Side-chain substitutions in a nanobody directed at a bacterial dehydratase

The target was a putative pterin-4-alpha-carbinolamine dehydratase from Chlorobiales.

Target sequence: MKTPLLSDSEIQQQLASLNGWTINGTVLEKKFSFVYKQGEPSPFMRGLFLVERIASLAEAADHHPDITLTYPAVTVQLTTHDSGGLTEKDFALAKRIDLIG

Starting nanobody, numbered sequentially along the chain: QVQLQESGGGLVQAGGSLRLSCAASGSISRMLSVGWYRQAPGKLRELVAAIGFLGLTLYADSVKGRFTISRDNAKNTVYLQMNSLKAEDTAVYYCNAHEVRDDTDIDYWGQGTQVTVSS

All structures and effects on binding described here were computed, and none was measured by experiment.

The first variant, A to Y at position 50 in CDR2, probably bound much less strongly than the starting design, which remained the reference. The binder's A50 had rested against F49 on a target helix, whereas the tyrosine variant could not be placed reliably. A space suited to a methyl group may have had no room for a ring.

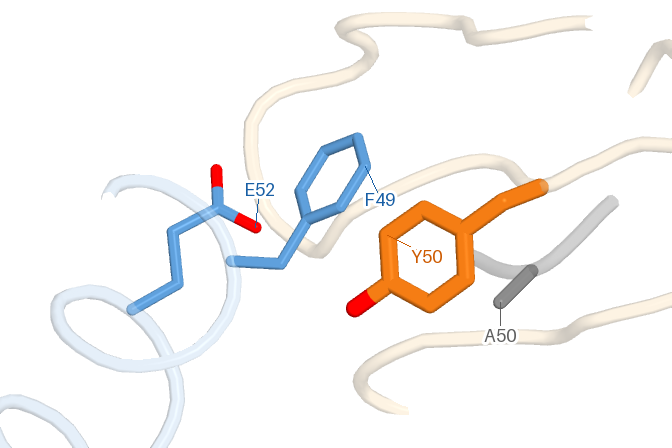
A to Y at position 50 beside target F49 and E52, with the old side chain gray, the new one orange and target residues blue. Throughout, dashed lines are the polar contacts of just the one model drawn; some don't hold up in repeat predictions, and the text doesn't count them.

Predicted affinity improved after L to F at position 54, also in CDR2. Both residues contacted target E52 and hydrogen-bonded to it through the backbone, but phenylalanine also reached target A55 and S56. Covering more of the helix plausibly outweighed the loss of a backbone hydrogen bond between binder D61 and target G39. This variant became the reference.

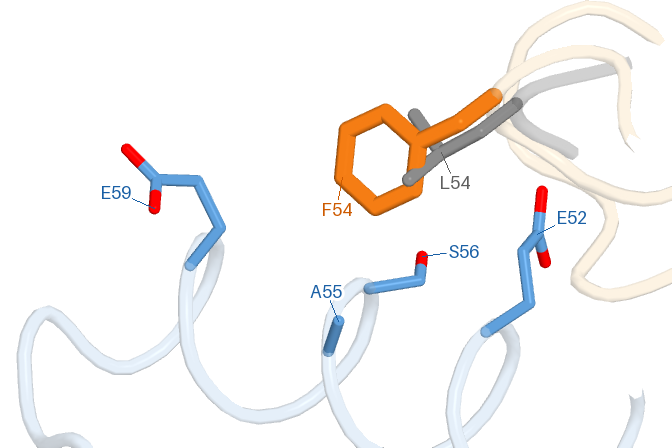
L to F at position 54, with target E52, A55, S56 and E59.

L to F at position 58 in CDR2 presumably made the binder far inferior to the reference. Leucine had fitted against target P41, M45 and F49. Phenylalanine exchanged P41 for L48, and the whole nanobody shifted, gaining some contacts but separating binder L32, L47 and F53 from target L57, P41 and S56, respectively. The ring was apparently too bulky for the original fit, although this patch is hydrophobic.

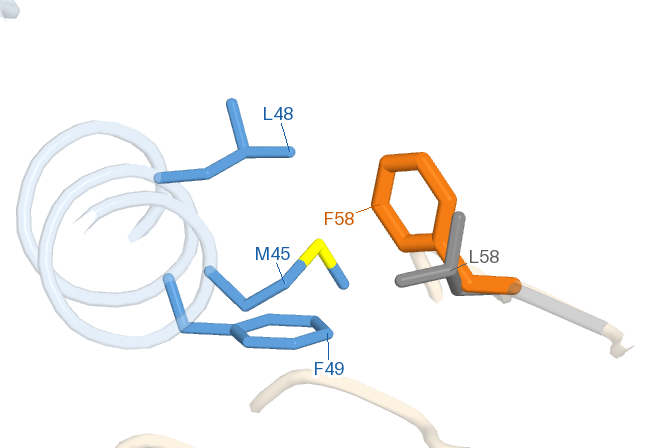
L to F at position 58 near target M45, L48 and F49, with the old binder laid onto the new pose.

The variant with L to R at position 56 in CDR2 was expected to bind much less avidly than the reference. Leucine had lain against target L48, F49 and E52, and with arginine no dependable complex emerged. Although E52 offered an opposite charge, the hydrophobic L48 and F49 probably made poor neighbors for a guanidinium group.

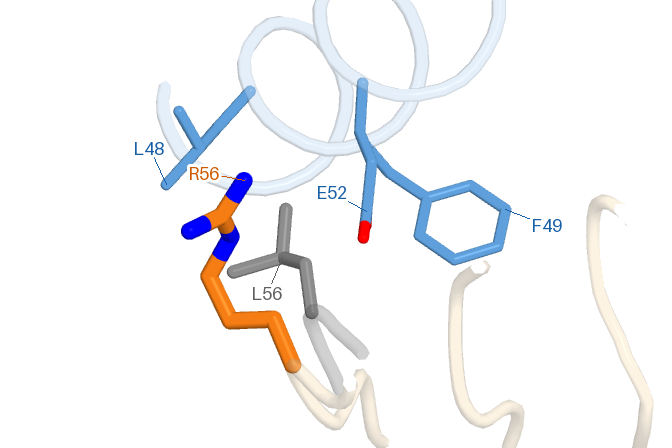
L to R at position 56, with target L48, F49 and E52.

According to the model, L to I at position 56 had little effect on binding. Isoleucine retained target L48 and E52, although the F49 contact and the backbone hydrogen bond from binder G55 to E52 lapsed. The site seemed to accept a differently branched hydrocarbon of the same size. The reference kept its leucine.

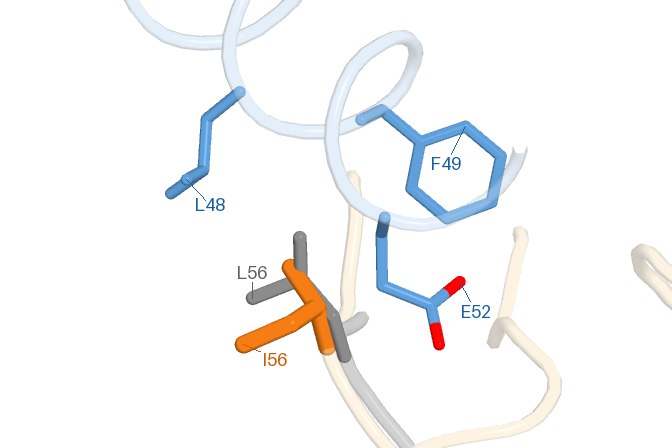
L to I at position 56, with target L48, F49 and E52.

The combination of A to P at position 50, G to V at 52, L to F at 58 and D to R at 102 was likely very detrimental to binding. No trustworthy arrangement of the two proteins was found. In the reference, binder G52 had grazed target F49 and E52, and D102 in CDR3 had grazed target R96. Valine could have crowded the helix and arginine could have repelled R96, while F58 had already fared badly alone. Their shares could not be separated.

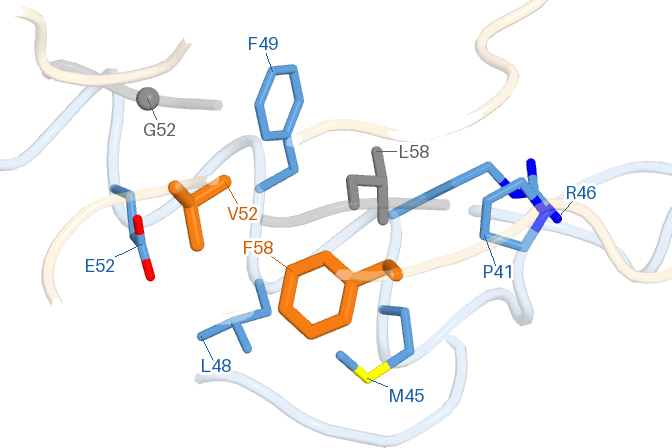
L to F at position 58 and G to V at 52, with target P41, M45, R46, L48, F49 and E52.

A variant combining A to P at position 50, F to M at 53, G to V at 55 and D to T at 103 probably bound much less strongly. Binder P50 and M53 preserved their predecessors' contacts, but V55 lacked glycine's backbone hydrogen bond to target E52. Binder D103 had touched target K95 and formed a salt bridge with R96, whereas neutral threonine only brushed target L99. These polar losses may have contributed, and the return of the bond between binder D61 and target G39 did not compensate.

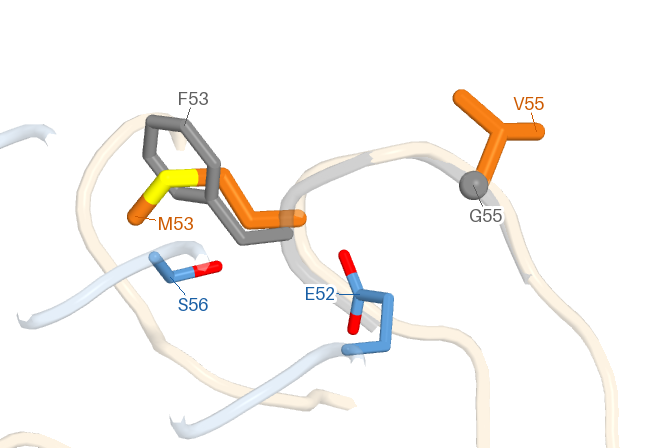
F to M at position 53 and G to V at 55, with target E52 and S56.

Predicted affinity fell sharply after L to F at position 32 in CDR1. Leucine had contacted target R53 and L57, while phenylalanine contacted S56 and L57. Hydrogen bonds appeared elsewhere, but in CDR3 binder V100 left target L57, D105 left target L99, and D103 lost its salt bridge to target R96. The larger side chain seemed to disturb the seating of the neighboring loop.

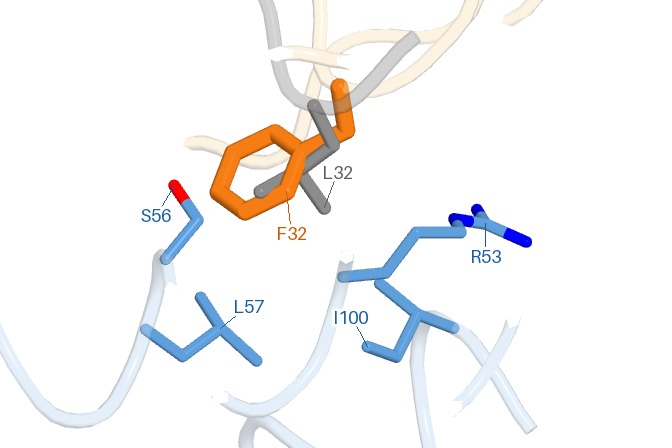
L to F at position 32, with target R53, S56, L57 and I100.

F to I at position 54 presumably left the binder far inferior to the reference. Isoleucine maintained the interactions with target E52 and the bond from binder D61 to target G39 returned, but target A55 and S56 were no longer covered. Shorter reach may have been only part of the reason, since the starting leucine had also missed them. Branching close to the backbone might have suited this loop poorly as well.

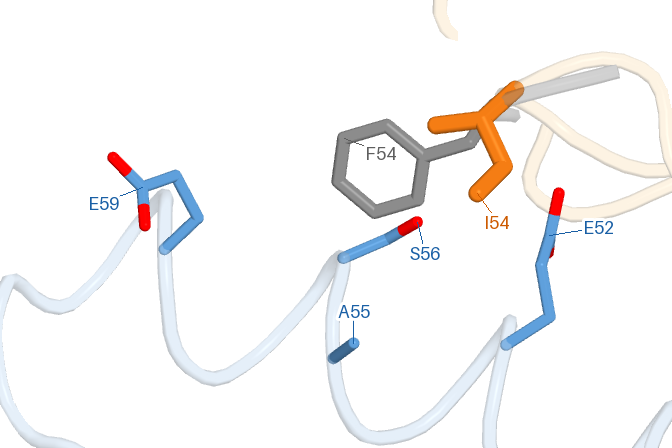
F to I at position 54, with target E52, A55, S56 and E59.

The variant with I to L at position 51 in CDR2 was expected to bind less avidly than the reference. Either residue made only glancing contact with target F49. Elsewhere, target R53 gained a hydrogen bond from binder H98 and lost contact with binder L32. The effect was probably indirect, perhaps arising from how position 51 supported the loop.

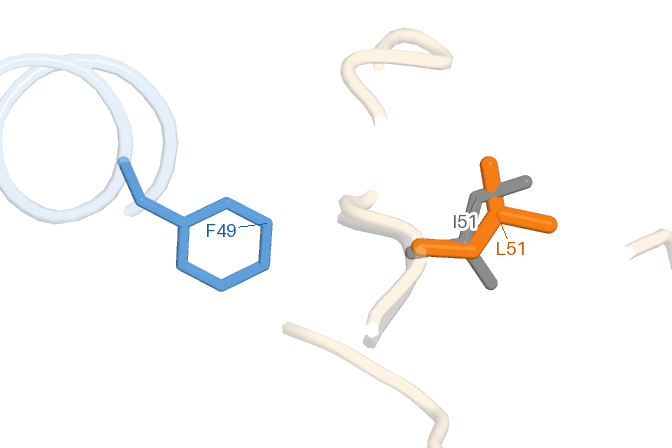
I to L at position 51, with target F49.

In the model, I to V at position 106 in CDR3 enhanced binding. Neither residue touched the target consistently, but binder L32 now reached target I100. Removing a methylene group may have let the loops settle closer, although the contacts did not establish a mechanism. The new reference carried both F54 and V106.

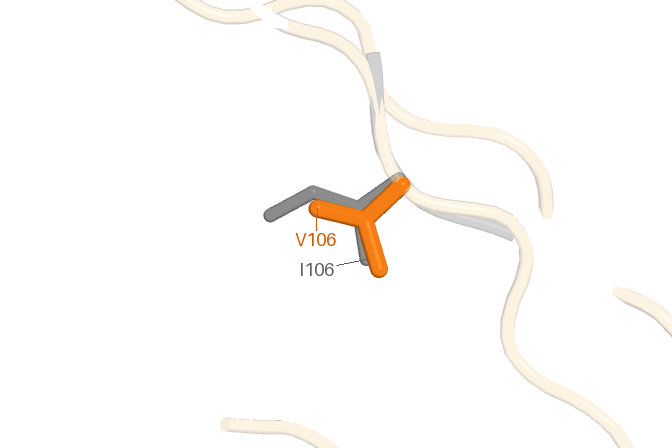
I to V at position 106, with no target residue close enough to be drawn.

Together, F to K at position 53, F to L at 54, L to I at 56 and D to G at 102 were likely beneficial for binding. Binder K53 and L54 gave up the rings' contacts with target A55 and S56 but kept their backbone hydrogen bonds to E52. Binder I56 contacted target L48, F49 and E52 and added its own backbone bond to E52. G102 preserved the backbone bond that aspartate had by then formed with target R96, and binder D103 gained a salt bridge to target K95.

The added polar interactions may have offset the lost aromatic surface, but no single substitution could be credited. All four entered the reference, restoring the original leucine at position 54.

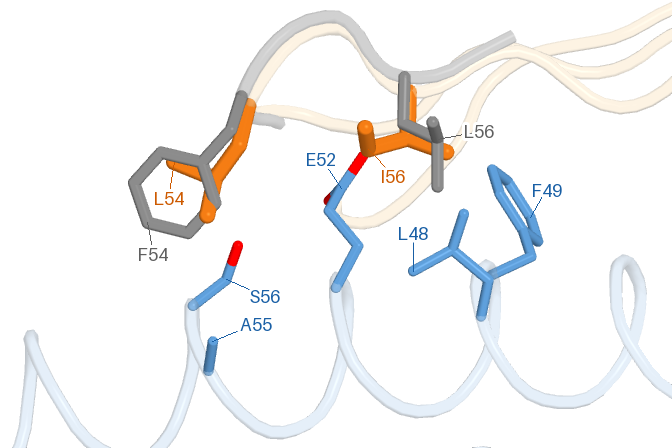
F to L at position 54 and L to I at 56, with target L48, F49, E52, A55 and S56.

The variant with L to H at position 32, G to Y at 55, I to K at 56 and Y to I at 59 probably bound much less strongly. Its placement on the target was too uncertain to interpret. Binder G55 and Y59 had been peripheral, but L32 had engaged target R53, L57 and I100, and I56 had covered target L48 and F49. Making both hydrophobic anchors polar was a plausible cause, consistent with the earlier arginine at 56, though not isolated here.

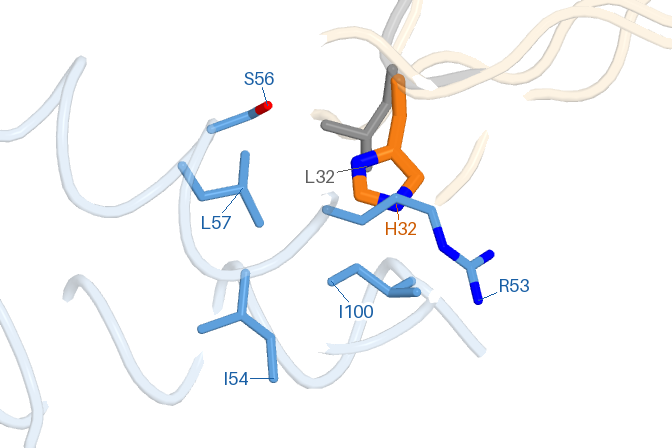
L to H at position 32 near target R53, I54, S56, L57 and I100, with the variant laid onto the earlier design's pose.

Predicted affinity was essentially unchanged after Y to F at position 59 in CDR2. Both residues merely skimmed target P41, so the hydroxyl group appeared to contribute little. Tyrosine stayed in the reference.

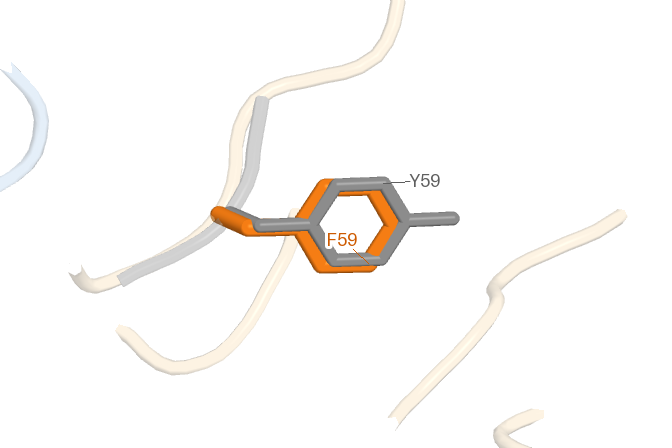
Y to F at position 59, with no target residue close enough to be drawn.

G to S at position 52, K to F at 53, I to L at 56 and L to E at 58 together presumably made the binder far inferior to the reference. No credible binding geometry was obtained. Binder F53 and L56 had been tolerated before, so suspicion fell on the other two substitutions. Glutamate put a charge where leucine had met the nonpolar target P41, M45 and F49, and serine added bulk near target F49 and E52.

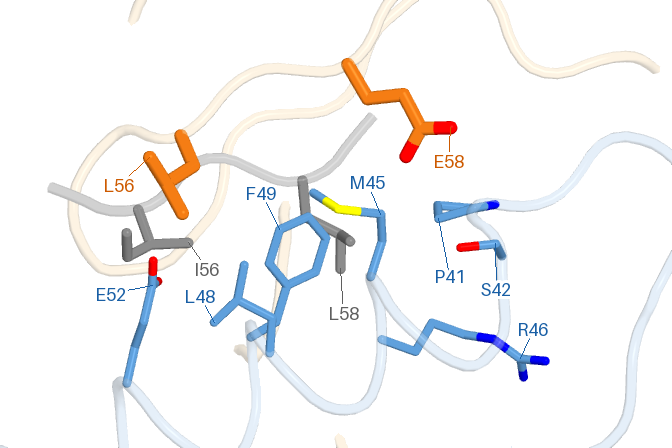
I to L at position 56 and L to E at 58, with target P41, S42, M45, R46, L48, F49 and E52.

A variant with L to G at position 32, G to L at 55, G to Y at 102 and D to T at 105 was expected to bind less avidly. Binder G32 lacked leucine's close contacts with target R53, L57 and I100, and Y102 lost the backbone bond to target R96. Binder L55 remained marginal, and T105 still met target L99. Binder D103 lost its salt bridges to target K95 and R96, and new interactions from binder H98 and V100 apparently did not make up for the combined losses.

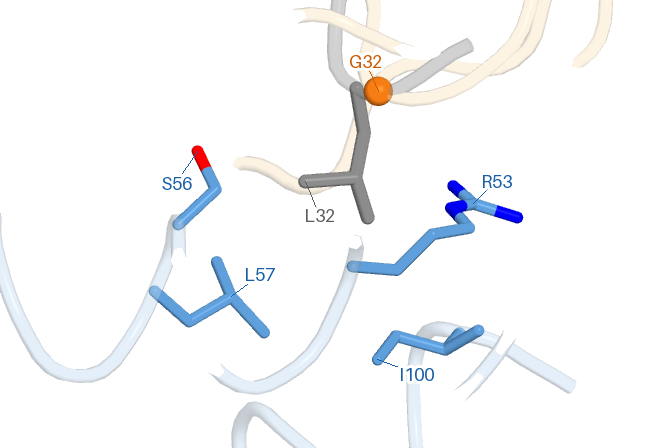
L to G at position 32, with target R53, S56, L57 and I100.

The model indicated that S to V at position 33, I to V at 51, Y to F at 59 and D to E at 105 together diminished binding. Binder V33 in CDR1 added target R53 to serine's contact with F49, and the other three residues behaved like their predecessors. However, binder L32 lost target L57, and I56 lost its backbone bond to target E52. Small displacements of these anchors may have been responsible. Only F59 had been tested alone, with little effect.

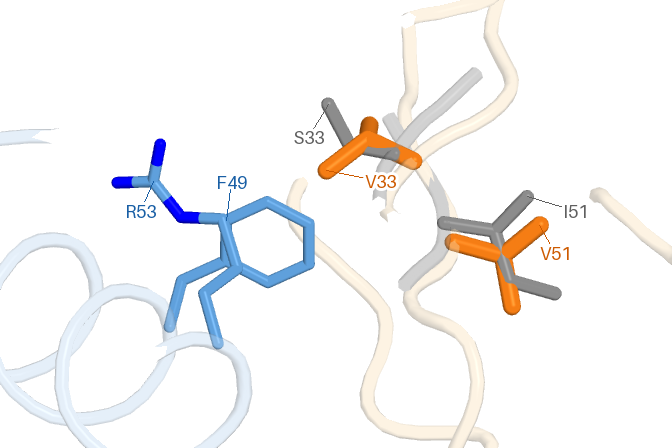
S to V at position 33 and I to V at 51, with target F49 and R53.

The best design was therefore the last reference, which differed from the start by F to K at position 53, L to I at 56, D to G at 102 and I to V at 106. Its interface was modelled with confidence, and it was predicted to bind far better than the starting nanobody.

Final sequence: QVQLQESGGGLVQAGGSLRLSCAASGSISRMLSVGWYRQAPGKLRELVAAIGKLGITLYADSVKGRFTISRDNAKNTVYLQMNSLKAEDTAVYYCNAHEVRGDTDVDYWGQGTQVTVSS

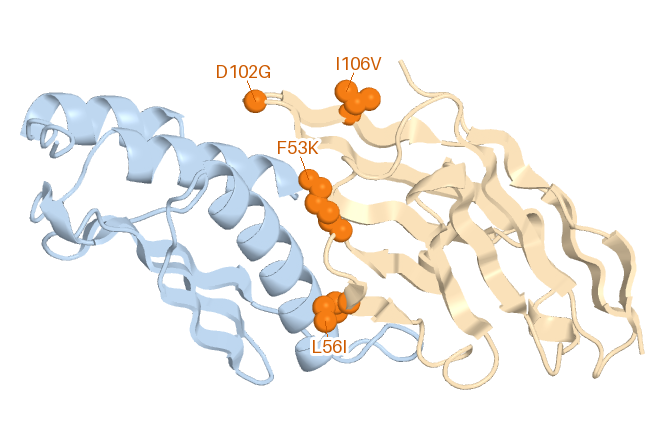
The final complex, with the target pale blue, the binder pale orange and the side chains that differ from the start as orange spheres.

Overall, the predictions favored modestly sized, nonpolar side chains against the target's hydrophobic surface: alanine at binder position 50 against F49, leucine or isoleucine at 56 against L48 and F49, leucine at 58 against P41, M45 and F49, and leucine at 32 against R53, L57 and I100. They also favored backbone hydrogen bonds from binder positions 53, 54 and 56 to target E52 and from 102 to target R96, with aspartate at 103 facing target K95 and R96. Phenylalanine at 54 helped on its own but was dispensable in the best combination, and valine was preferred to isoleucine at 106, away from the target.

The predictions disfavored aromatic rings at binder positions 32, 50 and 58, arginine at 56, isoleucine at 54 and leucine at 51. On the weaker evidence of combined substitutions, they also argued against other charged residues at 56 or 58 and against replacing the glycines at 52 and 55.